Our target is the bacterial EndoU nuclease domain-containing protein from Corynebacterium, possibly just one domain of it; the EndoU family is known for cutting RNA. The binder is a minibinder of 74 residues. Every judgement about binding here is read off modelled structures, and nobody has measured any of it.

The target sequence: MPDPAVWGACPQDGAKDIGKVIRTWHGGPYGPPENQLGAGDITLKCGTENVGFRHIVNRHGPQWQTLADIEGRDWRDIADMALTKNITNPDQTAPQDGGKWCVSSEIYLVNKDSGEVVKTKRTRTILTDKHEVLTTFPTDDGCN

The starting binder sequence: QLRADAEAFGLSDEALQRIGRQVAREQFKDPSPNFRARIVWAADVNGYPAYGFELRDLDDPSKPPRRGAILMVR

Predicted starting complex, target first:
């Protein structure tokens, strides 16, 4: 059975639907009270080559697909799992320039049948001061 | 929903502790890990369960617990 799309669709014409929200989470606050990104709805938008879904596809799609190939699934399923964890229950958070925030978690892929951890990977998500997903990607480094 | 999904995939306490020991051996390089794992967060991601967990070092409780997420794969 085909899996349903986890995110809404973005037109191939990159000038269209830049502000279209294709996925929403509730997250935050991030950081201590004196310097934090406040709690609220955090959105993934179609965006541009510099922010959002189009940026992620263009810059990090192959990295996510490498992880998704372990499961034999669409890369967006793995990316959505990582985004959900990072946004709602991050292991690490840190501020970045321009009011941005890094949120990160270590992800363990576990084979359902054997119960064994088959892959370990840290993921990083960057959030803007407008509560939008700027980018997300697997990496070996955390927010610090 | 998340508890029902976890039960359907059979993530028992025994399995969780086995995963925790593997993480401790491989990531912490601990040859005789004595950690307690517990689930601290759960979500349904496109019909698949994801779990946040903590590993508490039972030999050194002054250390903060280590955190991570489990994504079940086929």
């Amino acid at each position: 059975m085909p899996d349903p799309a986890v995110w809404g669709a973005c037109p191939q014409d990159g000038a269209k639907d830049i502000g279209k929200v294709i996925r929403t989470w509730h997250g935050g606050p991030y950081g201590p009270p004196e310097n934090q990104l406040g709690a609220g709805d955090i959105t993934l938008k179609c965006g541009t080559e510099n922010v959002g879904f189009r940026h992620i596809v263009n810059r990090h799609g192959p990295q996510w697909q490498t992880l998704a190939d372990i499961e034999g699934r669409d890369w967006r399923d793995i990316a959505d799992m990582a985004l959900t964890k990072n946004i709602t229950n991050p292991d690490q958070t840190a501020p970045q320039d321009g009011g941005k925030w890094c949120v990160s978690s270590e992800i363990y892929l576990v084979n359902k049948d054997s119960g064994e951890v088959v892959k370990t990977k840290r993921t990083r998500t960057i959030l803007t001061d407008k509560h939008e997903v700027l980018t997300t990607f697997p990496t070996d480094d955390g927010c610090n | 929903q998340l508890r029902a999904d976890a039960e359907a995939f059979g993530l028992s306490d025994e399995a969780l502790q086995r995963i925790g020991r593997q993480v401790a051996r491989e990531q912490f390089k601990d040859p005789s890990p004595n950690f307690r794992a517990r689930i601290v967060w759960a979500a349904d991601v496109n019909g698949y369960p994801a779990y946040g967990f903590e590993l508490r070092d039972l030999d050194d409780p002054s250390k903060p617990p280590r955190r991570g997420a489990i994504l079940m794969v086929r």

Let's see how this design sits in its model. Strand 3 of the binder runs alongside the target's stretch from Glu106 to Lys112, with backbone hydrogen bonds from binder residues Ala69, Leu71 and Val73. Helix 1 lies nearby: Ile19 and Val23 rest on target Val110 and Tyr108, the side chain of Gln22 hydrogen-bonds to the backbone of target Val117, and Gln27 reaches target Thr120. On the other side, binder Trp41, Val45 and Tyr48 cover target helix residues around Met81 and Lys85, plus Arg73. This design is our first baseline.

The first round makes two substitutions. Val23→Ile is in helix 1, where Val23 touches target Tyr108. Met72→Pro is in strand 3, where Met72 lies against target Val110 and Lys112. Together they are predicted to be beneficial, so both join the baseline. Ile23 keeps Tyr108 and adds Val117, while Pro72 only grazes its surroundings. The larger greasy side chain at 23 may help, but the two changes are not separated.

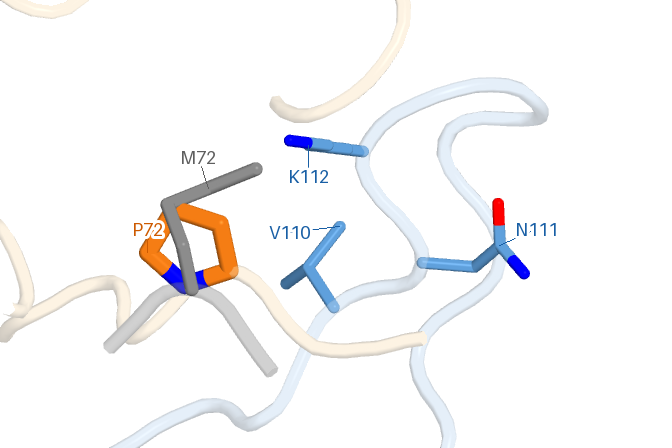
Met72→Pro, with the old side chain gray, the new one orange, and target Val110, Asn111 and Lys112 blue. Throughout, dashed lines are the polar contacts of just the one model drawn; a bond that most other predictions lack is treated as absent in the text.

The next round brings Gln27→Asp, Ala50→Val and Pro72→Gln. Gln27 hydrogen-bonds to target Thr120, Ala50 in strand 2 touches target Met81, and Pro72 makes only glancing contact. The trio is predicted to be strongly beneficial, and all three carry forward. Asp27 still hydrogen-bonds to Thr120, Val50 stays on Met81, and Gln72 now rests on Lys112. These modest differences don't explain so large a gain.

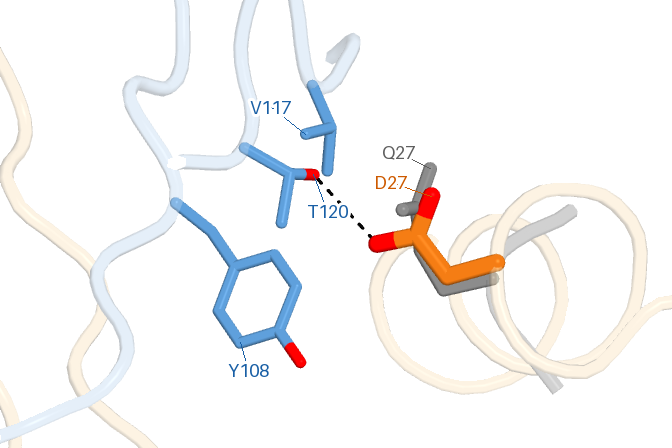
Gln27→Asp beside target Tyr108, Val117 and Thr120.

Now Ile23→Ala and Pro49→Arg. Ile23 covers target Tyr108 and Val117; Pro49, in strand 2, brushes Met81. This pair is predicted to be strongly deleterious, and the baseline stands. Ala23 keeps Tyr108 but loses Val117, and Arg49 finds no lasting partner. Nearby, Gln22 loses its hydrogen bond to the Val117 backbone. Alanine is probably too small to fill the space at 23.

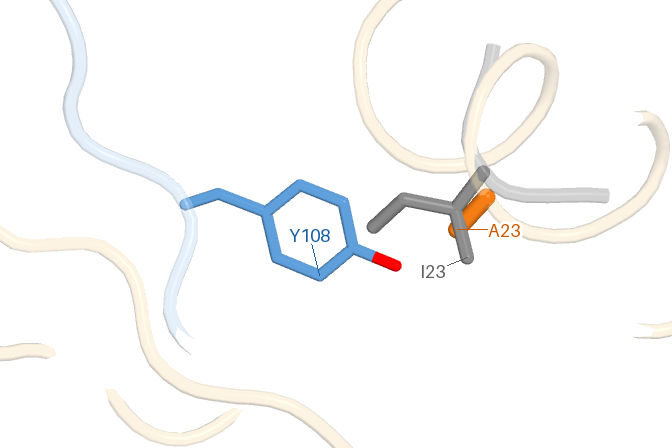
Ile23→Ala at target Tyr108, with the old binder laid onto the new pose.

Three substitutions come next: Ile19→Leu, Asp27→Arg and Leu71→Lys. Ile19 touches target Val110, Asp27 hydrogen-bonds to Thr120, and Leu71 sits among target Met81, Ile107 and Leu109. Predicted to be strongly deleterious, the set is dropped. Leu19 gains Val117, and Arg27 forms a salt bridge with Glu106. Lys71 forms one with Glu71, yet it leaves Ile107 and Leu109 and sits near like-charged Arg73. A charge suits that greasy patch poorly, which may matter most here.

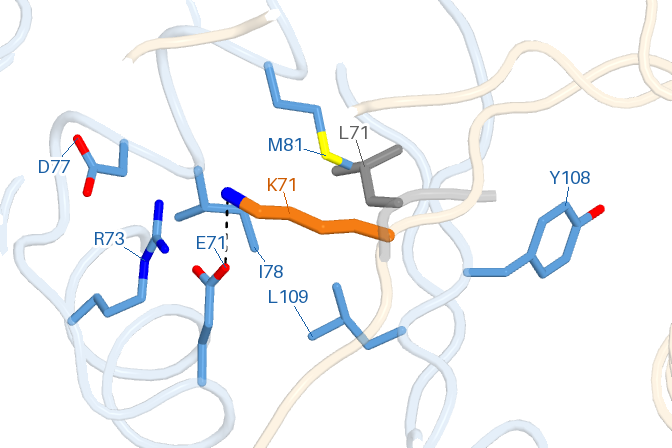
Leu71→Lys near target Glu71, Arg73, Met81 and Leu109.

What about two conservative changes, Phe53→Tyr and Ile70→Leu? Phe53, in strand 2, lies on target Tyr108; Ile70, in strand 3, lies on Val110. The prediction is strongly deleterious, and the baseline is unchanged. The model finds no reliable placement for this variant, so there are no new contacts to read. Both swaps are chemically mild, and nothing in the old contacts explains the size of the drop.

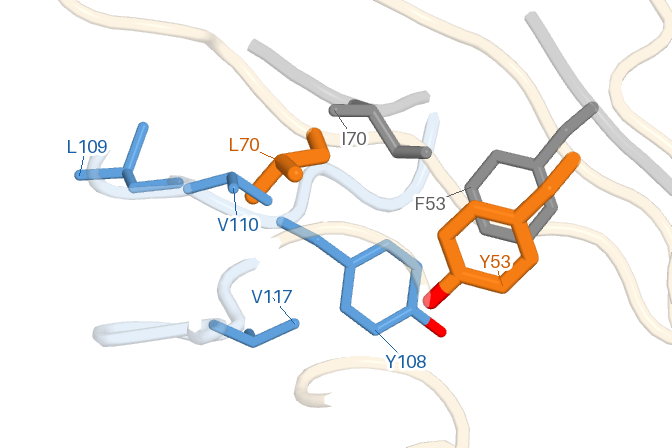
Phe53→Tyr and Ile70→Leu near target Tyr108 and Val110, with the variant laid onto the earlier pose.

This round combines Asp27→Val, Arg67→Lys and Gln72→His. Asp27 hydrogen-bonds to target Thr120, Arg67 in strand 3 lies by Asp91, and Gln72 rests on Lys112. As a group, they are predicted to be strongly deleterious and are not kept. Val27 touches Tyr108 and Thr120, while Lys67 and His72 hold their old neighbors. Valine cannot hydrogen-bond through its side chain, a plausible part of the loss.

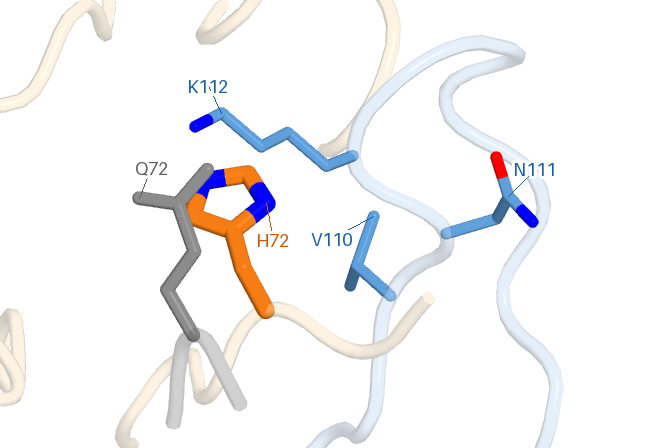
Gln72→His near target Val110, Asn111 and Lys112.

Next, Gln22→Val and Tyr48→Glu. Gln22 hydrogen-bonds to the backbone of target Val117; Tyr48, in strand 2, hydrogen-bonds to Arg73 and also covers Met81. We again see a prediction of strongly deleterious, and the baseline holds. Val22 touches Tyr108 and Val117, and Glu48 keeps only Met81. Ile19 and Ile23 also lose their contacts with Val110, Tyr108 and Val117. The missing polar group at 22 is one likely cause.

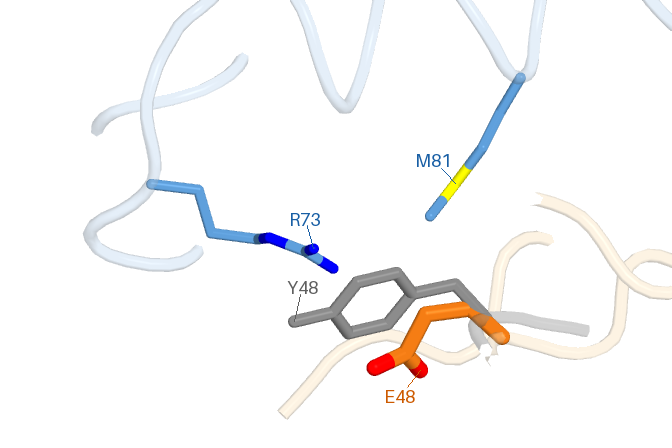
Tyr48→Glu beside target Arg73 and Met81.

Here the substitutions are Asp27→Glu, which keeps the charge but lengthens the side chain, and Ile70→Thr. The old residues meet target Thr120 and Val110, respectively. Strongly deleterious is the prediction, and neither is adopted. The variant has no trustworthy docked position. Threonine is more polar than isoleucine and may suit Val110 less well, though Glu27 could contribute too.

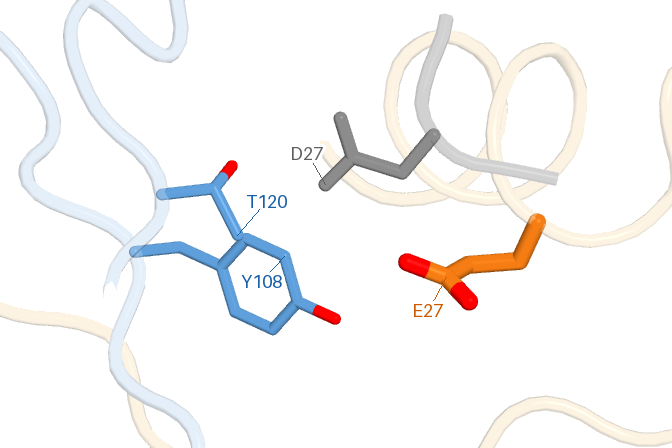
Asp27→Glu near target Tyr108 and Thr120, with the variant laid onto the earlier pose.

Now Tyr48→Lys, Ala69→Phe and Arg74→Asp. Tyr48 engages target Arg73 and Met81. Ala69 touches Lys85 and Ile107 and shares backbone hydrogen bonds with Glu106 and Tyr108. Arg74, in a loop, just skims Glu71, Asn111 and Lys112. The combination is predicted to be strongly deleterious, so the baseline stays. The interface can't be resolved with any confidence. Phenylalanine is far bulkier than alanine and may crowd the strand pairing.

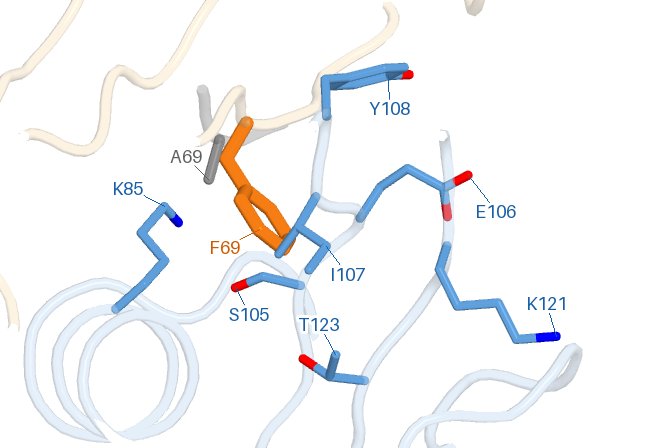
Ala69→Phe near target Lys85, Glu106, Ile107 and Tyr108, with the variant laid onto the earlier pose.

Arg67→Leu and Gly68→Arg sit side by side in strand 3. Arg67 lies against target Asp91; Gly68 passes close to Lys85, Asp91, Glu106 and Tyr108 with little real contact. For this pair, too, the prediction is strongly deleterious, and the baseline remains. No dependable contacts emerge. Leucine gives up the positive charge beside Asp91, and that may hurt.

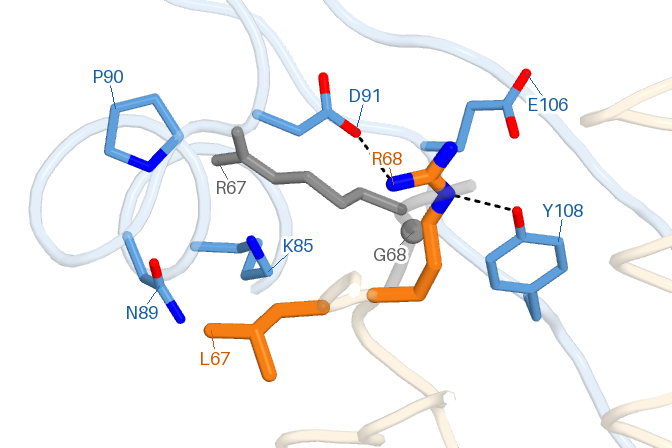
Arg67→Leu and Gly68→Arg near target Lys85, Asp91, Glu106 and Tyr108.

In this round we have Ala15→Met and Tyr48→Arg. Ala15, in helix 1, has no lasting target contact, while Tyr48 still engages Arg73 and Met81. The two are predicted to be beneficial, and both enter the baseline. Met15 reaches target Ser114 and Gly115. Arg48 forms a salt bridge with Glu71 and stays on Met81, despite like-charged Arg73 nearby. Asp27 loses its contact with Thr120. The salt bridge is a reasonable explanation, but Met15 may share the credit.

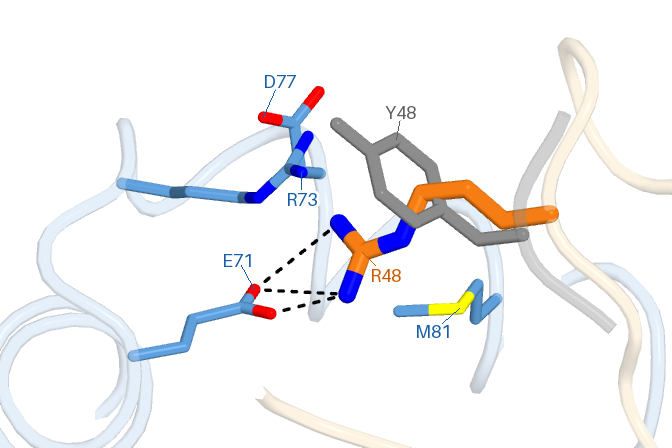
Tyr48→Arg near target Glu71, Arg73, Asp77 and Met81.

Four substitutions follow: Gln1→Thr, Leu2→Ala, Ile19→Met and Ile70→Val. The first two residues touch nothing steadily; Ile19 and Ile70 both lie on target Val110. Taken together, they are predicted to be strongly deleterious, and none is retained. Met19 and Val70 keep Val110, but Gln22 loses its hydrogen bond to the Gly115 backbone and Asn46 loses one to Asp80. The contacts don't tell us which substitution is responsible.

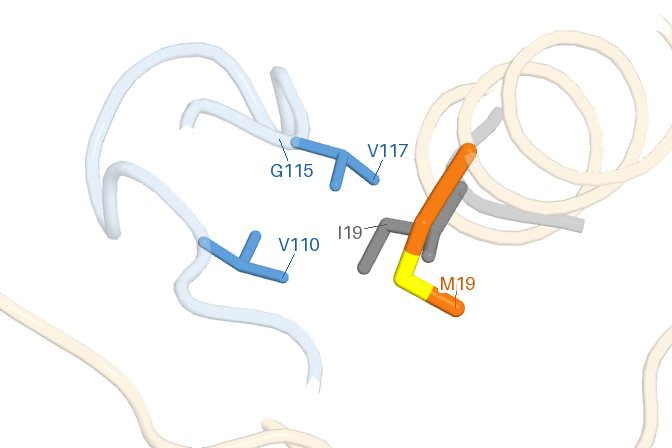
Ile19→Met near target Val110, Gly115 and Val117.

Now Met15→Ala, Ile23→Leu, Arg48→Ser and Ala69→Pro. The old residues hold Ser114 and Gly115, then Tyr108, then the Glu71 salt bridge, then the backbone pairing with Glu106 and Tyr108. This set is predicted to be strongly deleterious, leaving the baseline intact. The variant's pose is too uncertain to interpret. Among several possible causes, serine cannot replace arginine's charge opposite Glu71.

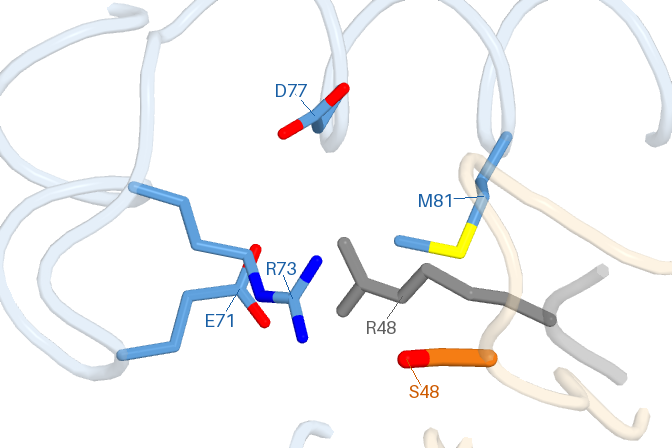
Arg48→Ser near target Glu71, Arg73, Asp77 and Met81, with the variant laid onto the earlier pose.

The following round has Trp41→Tyr, Val45→Ala and Ala69→Gly. Trp41, in strand 1, covers target Lys85 and Asn89; Val45 covers Asp80, Met81 and Thr84; Ala69 pairs through its backbone. Strongly deleterious, says the prediction, and nothing is carried over. Again, no usable set of contacts results. All three side chains shrink, so lost coverage is a fair guess.

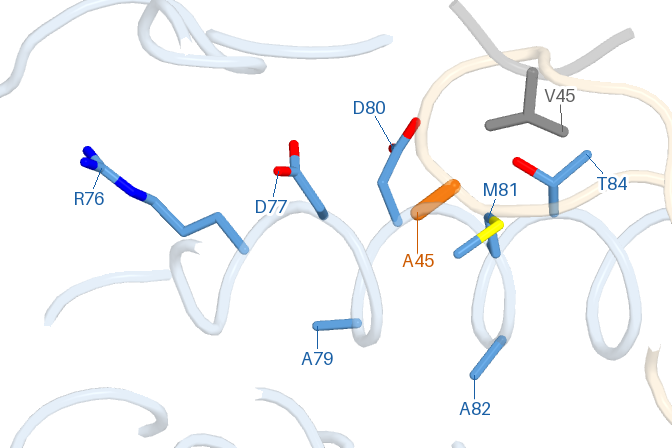
Val45→Ala near target Asp80, Met81 and Thr84, with the variant laid onto the earlier pose.

Met15→Phe, Phe53→Tyr, Ala69→Lys and Leu71→Glu arrive together. Met15 touches Ser114 and Gly115, Phe53 touches Tyr108, Ala69 touches Lys85, and Leu71 fills the patch of Met81, Ile107 and Leu109. They are predicted to be strongly deleterious and go no further. The model commits to no clear arrangement. A negative charge in Leu71's greasy surroundings is one likely problem.

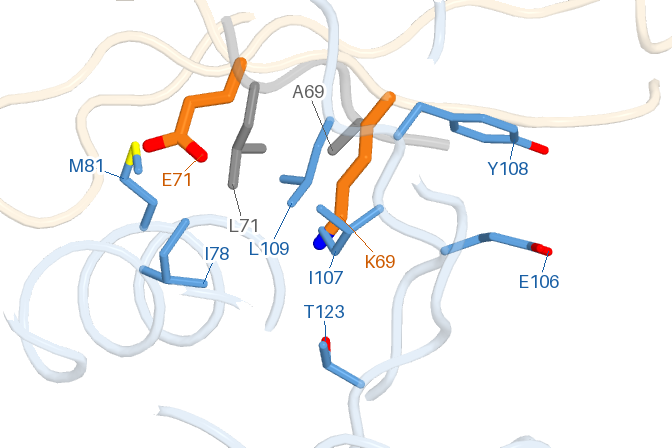
Ala69→Lys and Leu71→Glu near target Met81, Glu106, Ile107 and Leu109, with the variant laid onto the earlier pose.

Glu26→Arg and Leu71→Phe are next. Glu26, in helix 1, has no steady contact; Leu71 remains in its greasy patch. This time the pair is predicted to be neutral, so the baseline does not move. Arg26 forms a salt bridge with target Glu106 and hydrogen bonds to Tyr108 and Thr120. Phe71 keeps Leu71's neighbors and adds Ile78 and Ala82. Why these extra contacts bring no predicted gain is unclear.

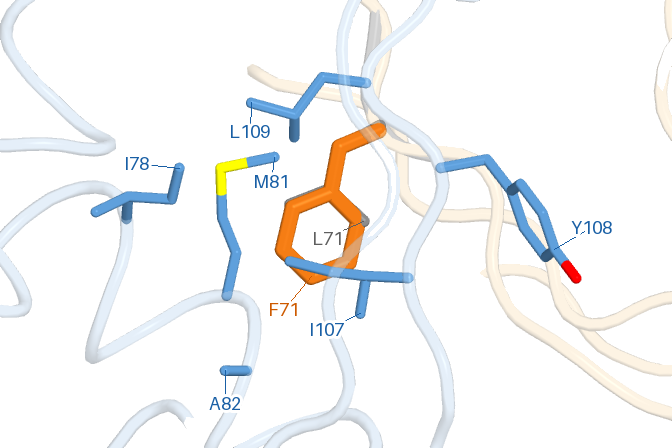
Leu71→Phe among target Ile78, Met81, Ala82, Ile107 and Leu109.

Then Gln1→Leu, Gln22→Glu and Val50→Gly. Gln1 is free of the target, Gln22 hydrogen-bonds to the backbones of Gly115 and Val117, and Val50 touches Met81. The prediction for the trio is strongly deleterious, and the baseline persists. No credible pose is available. Losing glutamine's neutral amide at 22 may matter, as may losing the side chain at 50.

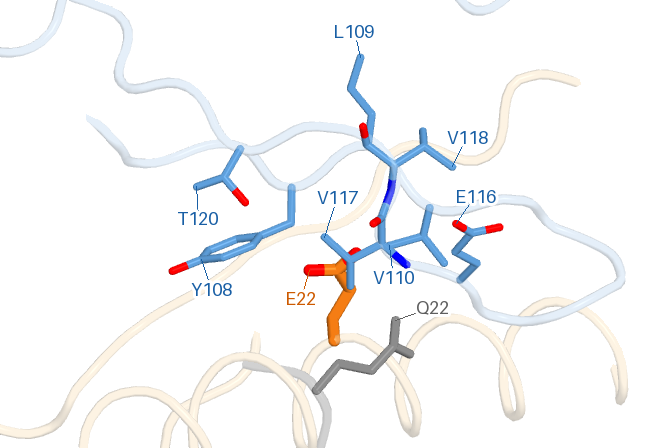
Gln22→Glu near target Val110, Glu116 and Val117, with the variant laid onto the earlier pose.

Glu26→Arg and Leu71→Phe return, now with Val40→Thr and Trp41→Tyr. Glu26 and Val40 have no steady contact, Trp41 lies on Lys85 and Asn89, and Leu71 is in its usual patch. All four together are predicted to be beneficial, and they become part of the baseline. Arg26 hydrogen-bonds to Tyr108 and Thr120, Phe71 again spreads across its patch, and Tyr41 keeps its neighbors while adding a hydrogen bond to Thr88. Since Arg26 and Phe71 alone came out neutral, the gain seems to need Thr40, Tyr41 or both.

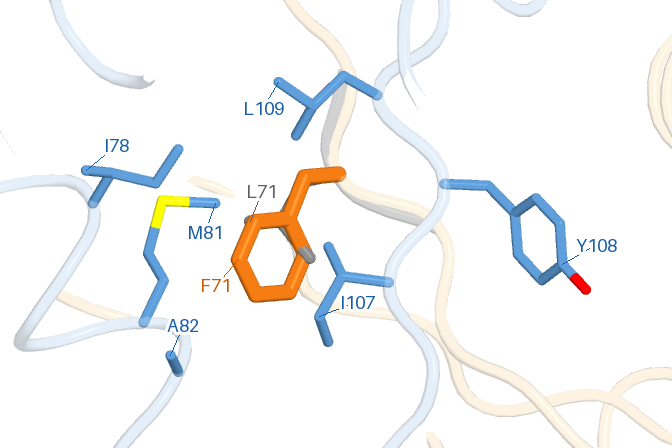
Leu71→Phe among target Ile78, Met81, Ala82, Ile107 and Leu109.

Gln22→Lys and Gly68→Asn are the substitutions here. Gln22 hydrogen-bonds to the Gly115 and Val117 backbones, and Gly68 passes close to the target with little contact. They are predicted to be strongly deleterious, and the baseline is kept. The model offers no firm contacts. Once more the neutral amide at 22 is gone, a possible cause, though Asn68 may contribute.

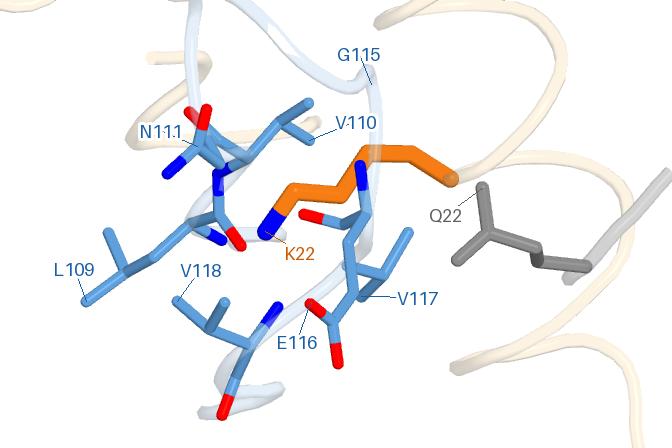
Gln22→Lys near target Gly115, Glu116 and Val117, with the variant laid onto the earlier pose.

That leaves the baseline from the round with Thr40 and Tyr41 as the overall best, predicted to be strongly better than the starting design.

The best design's sequence: QLRADAEAFGLSDEMLQRIGRQIARRDFKDPSPNFRARITYAADVNGRPVYGFELRDLDDPSKPPRRGAIFQVR

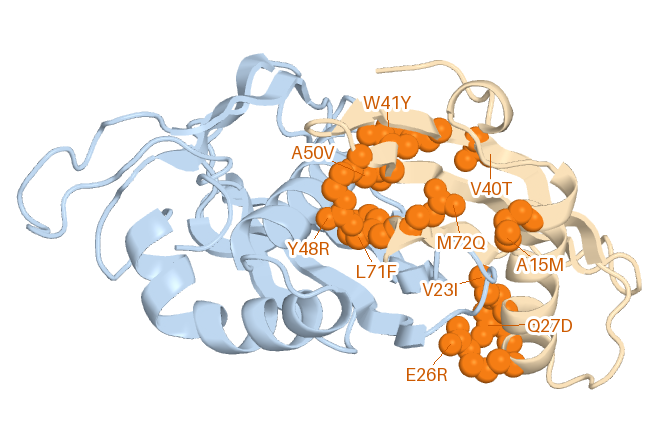
The whole final complex, target pale blue and binder pale orange, with side chains that differ from the start as orange spheres.

So what does this target want from a binder? The predictions favor a strand paired with Glu106 to Lys112, carrying a small residue at 69: Phe, Pro, Gly and Lys all sit in losing sets there. Position 71 favors a greasy side chain, Leu or Phe, over target Met81, Ile107 and Leu109; the sets with Lys or Glu fare badly. Ile is favored at 19, 23 and 70, against Tyr108 and Val110, though each alternative was tried in company.

At 22, the predictions favor Gln, whose side chain hydrogen-bonds to the target's backbone near Val117; Val, Glu and Lys all appear in losing sets. At 48, Arg can pair with Glu71, but Lys sits in a losing set, so positive charge alone is no guarantee. Asp at 27 is favored over Arg, Val and Glu, for reasons the contacts leave open. Tyr at 41 works in one combination and not in another, so its surroundings matter.

Above all, the predictions advise against charge in the greasy patch, bulk at 69, and loss of the amide at 22. Most changes were tested in groups, so treat each single-position lesson as a lead to test alone.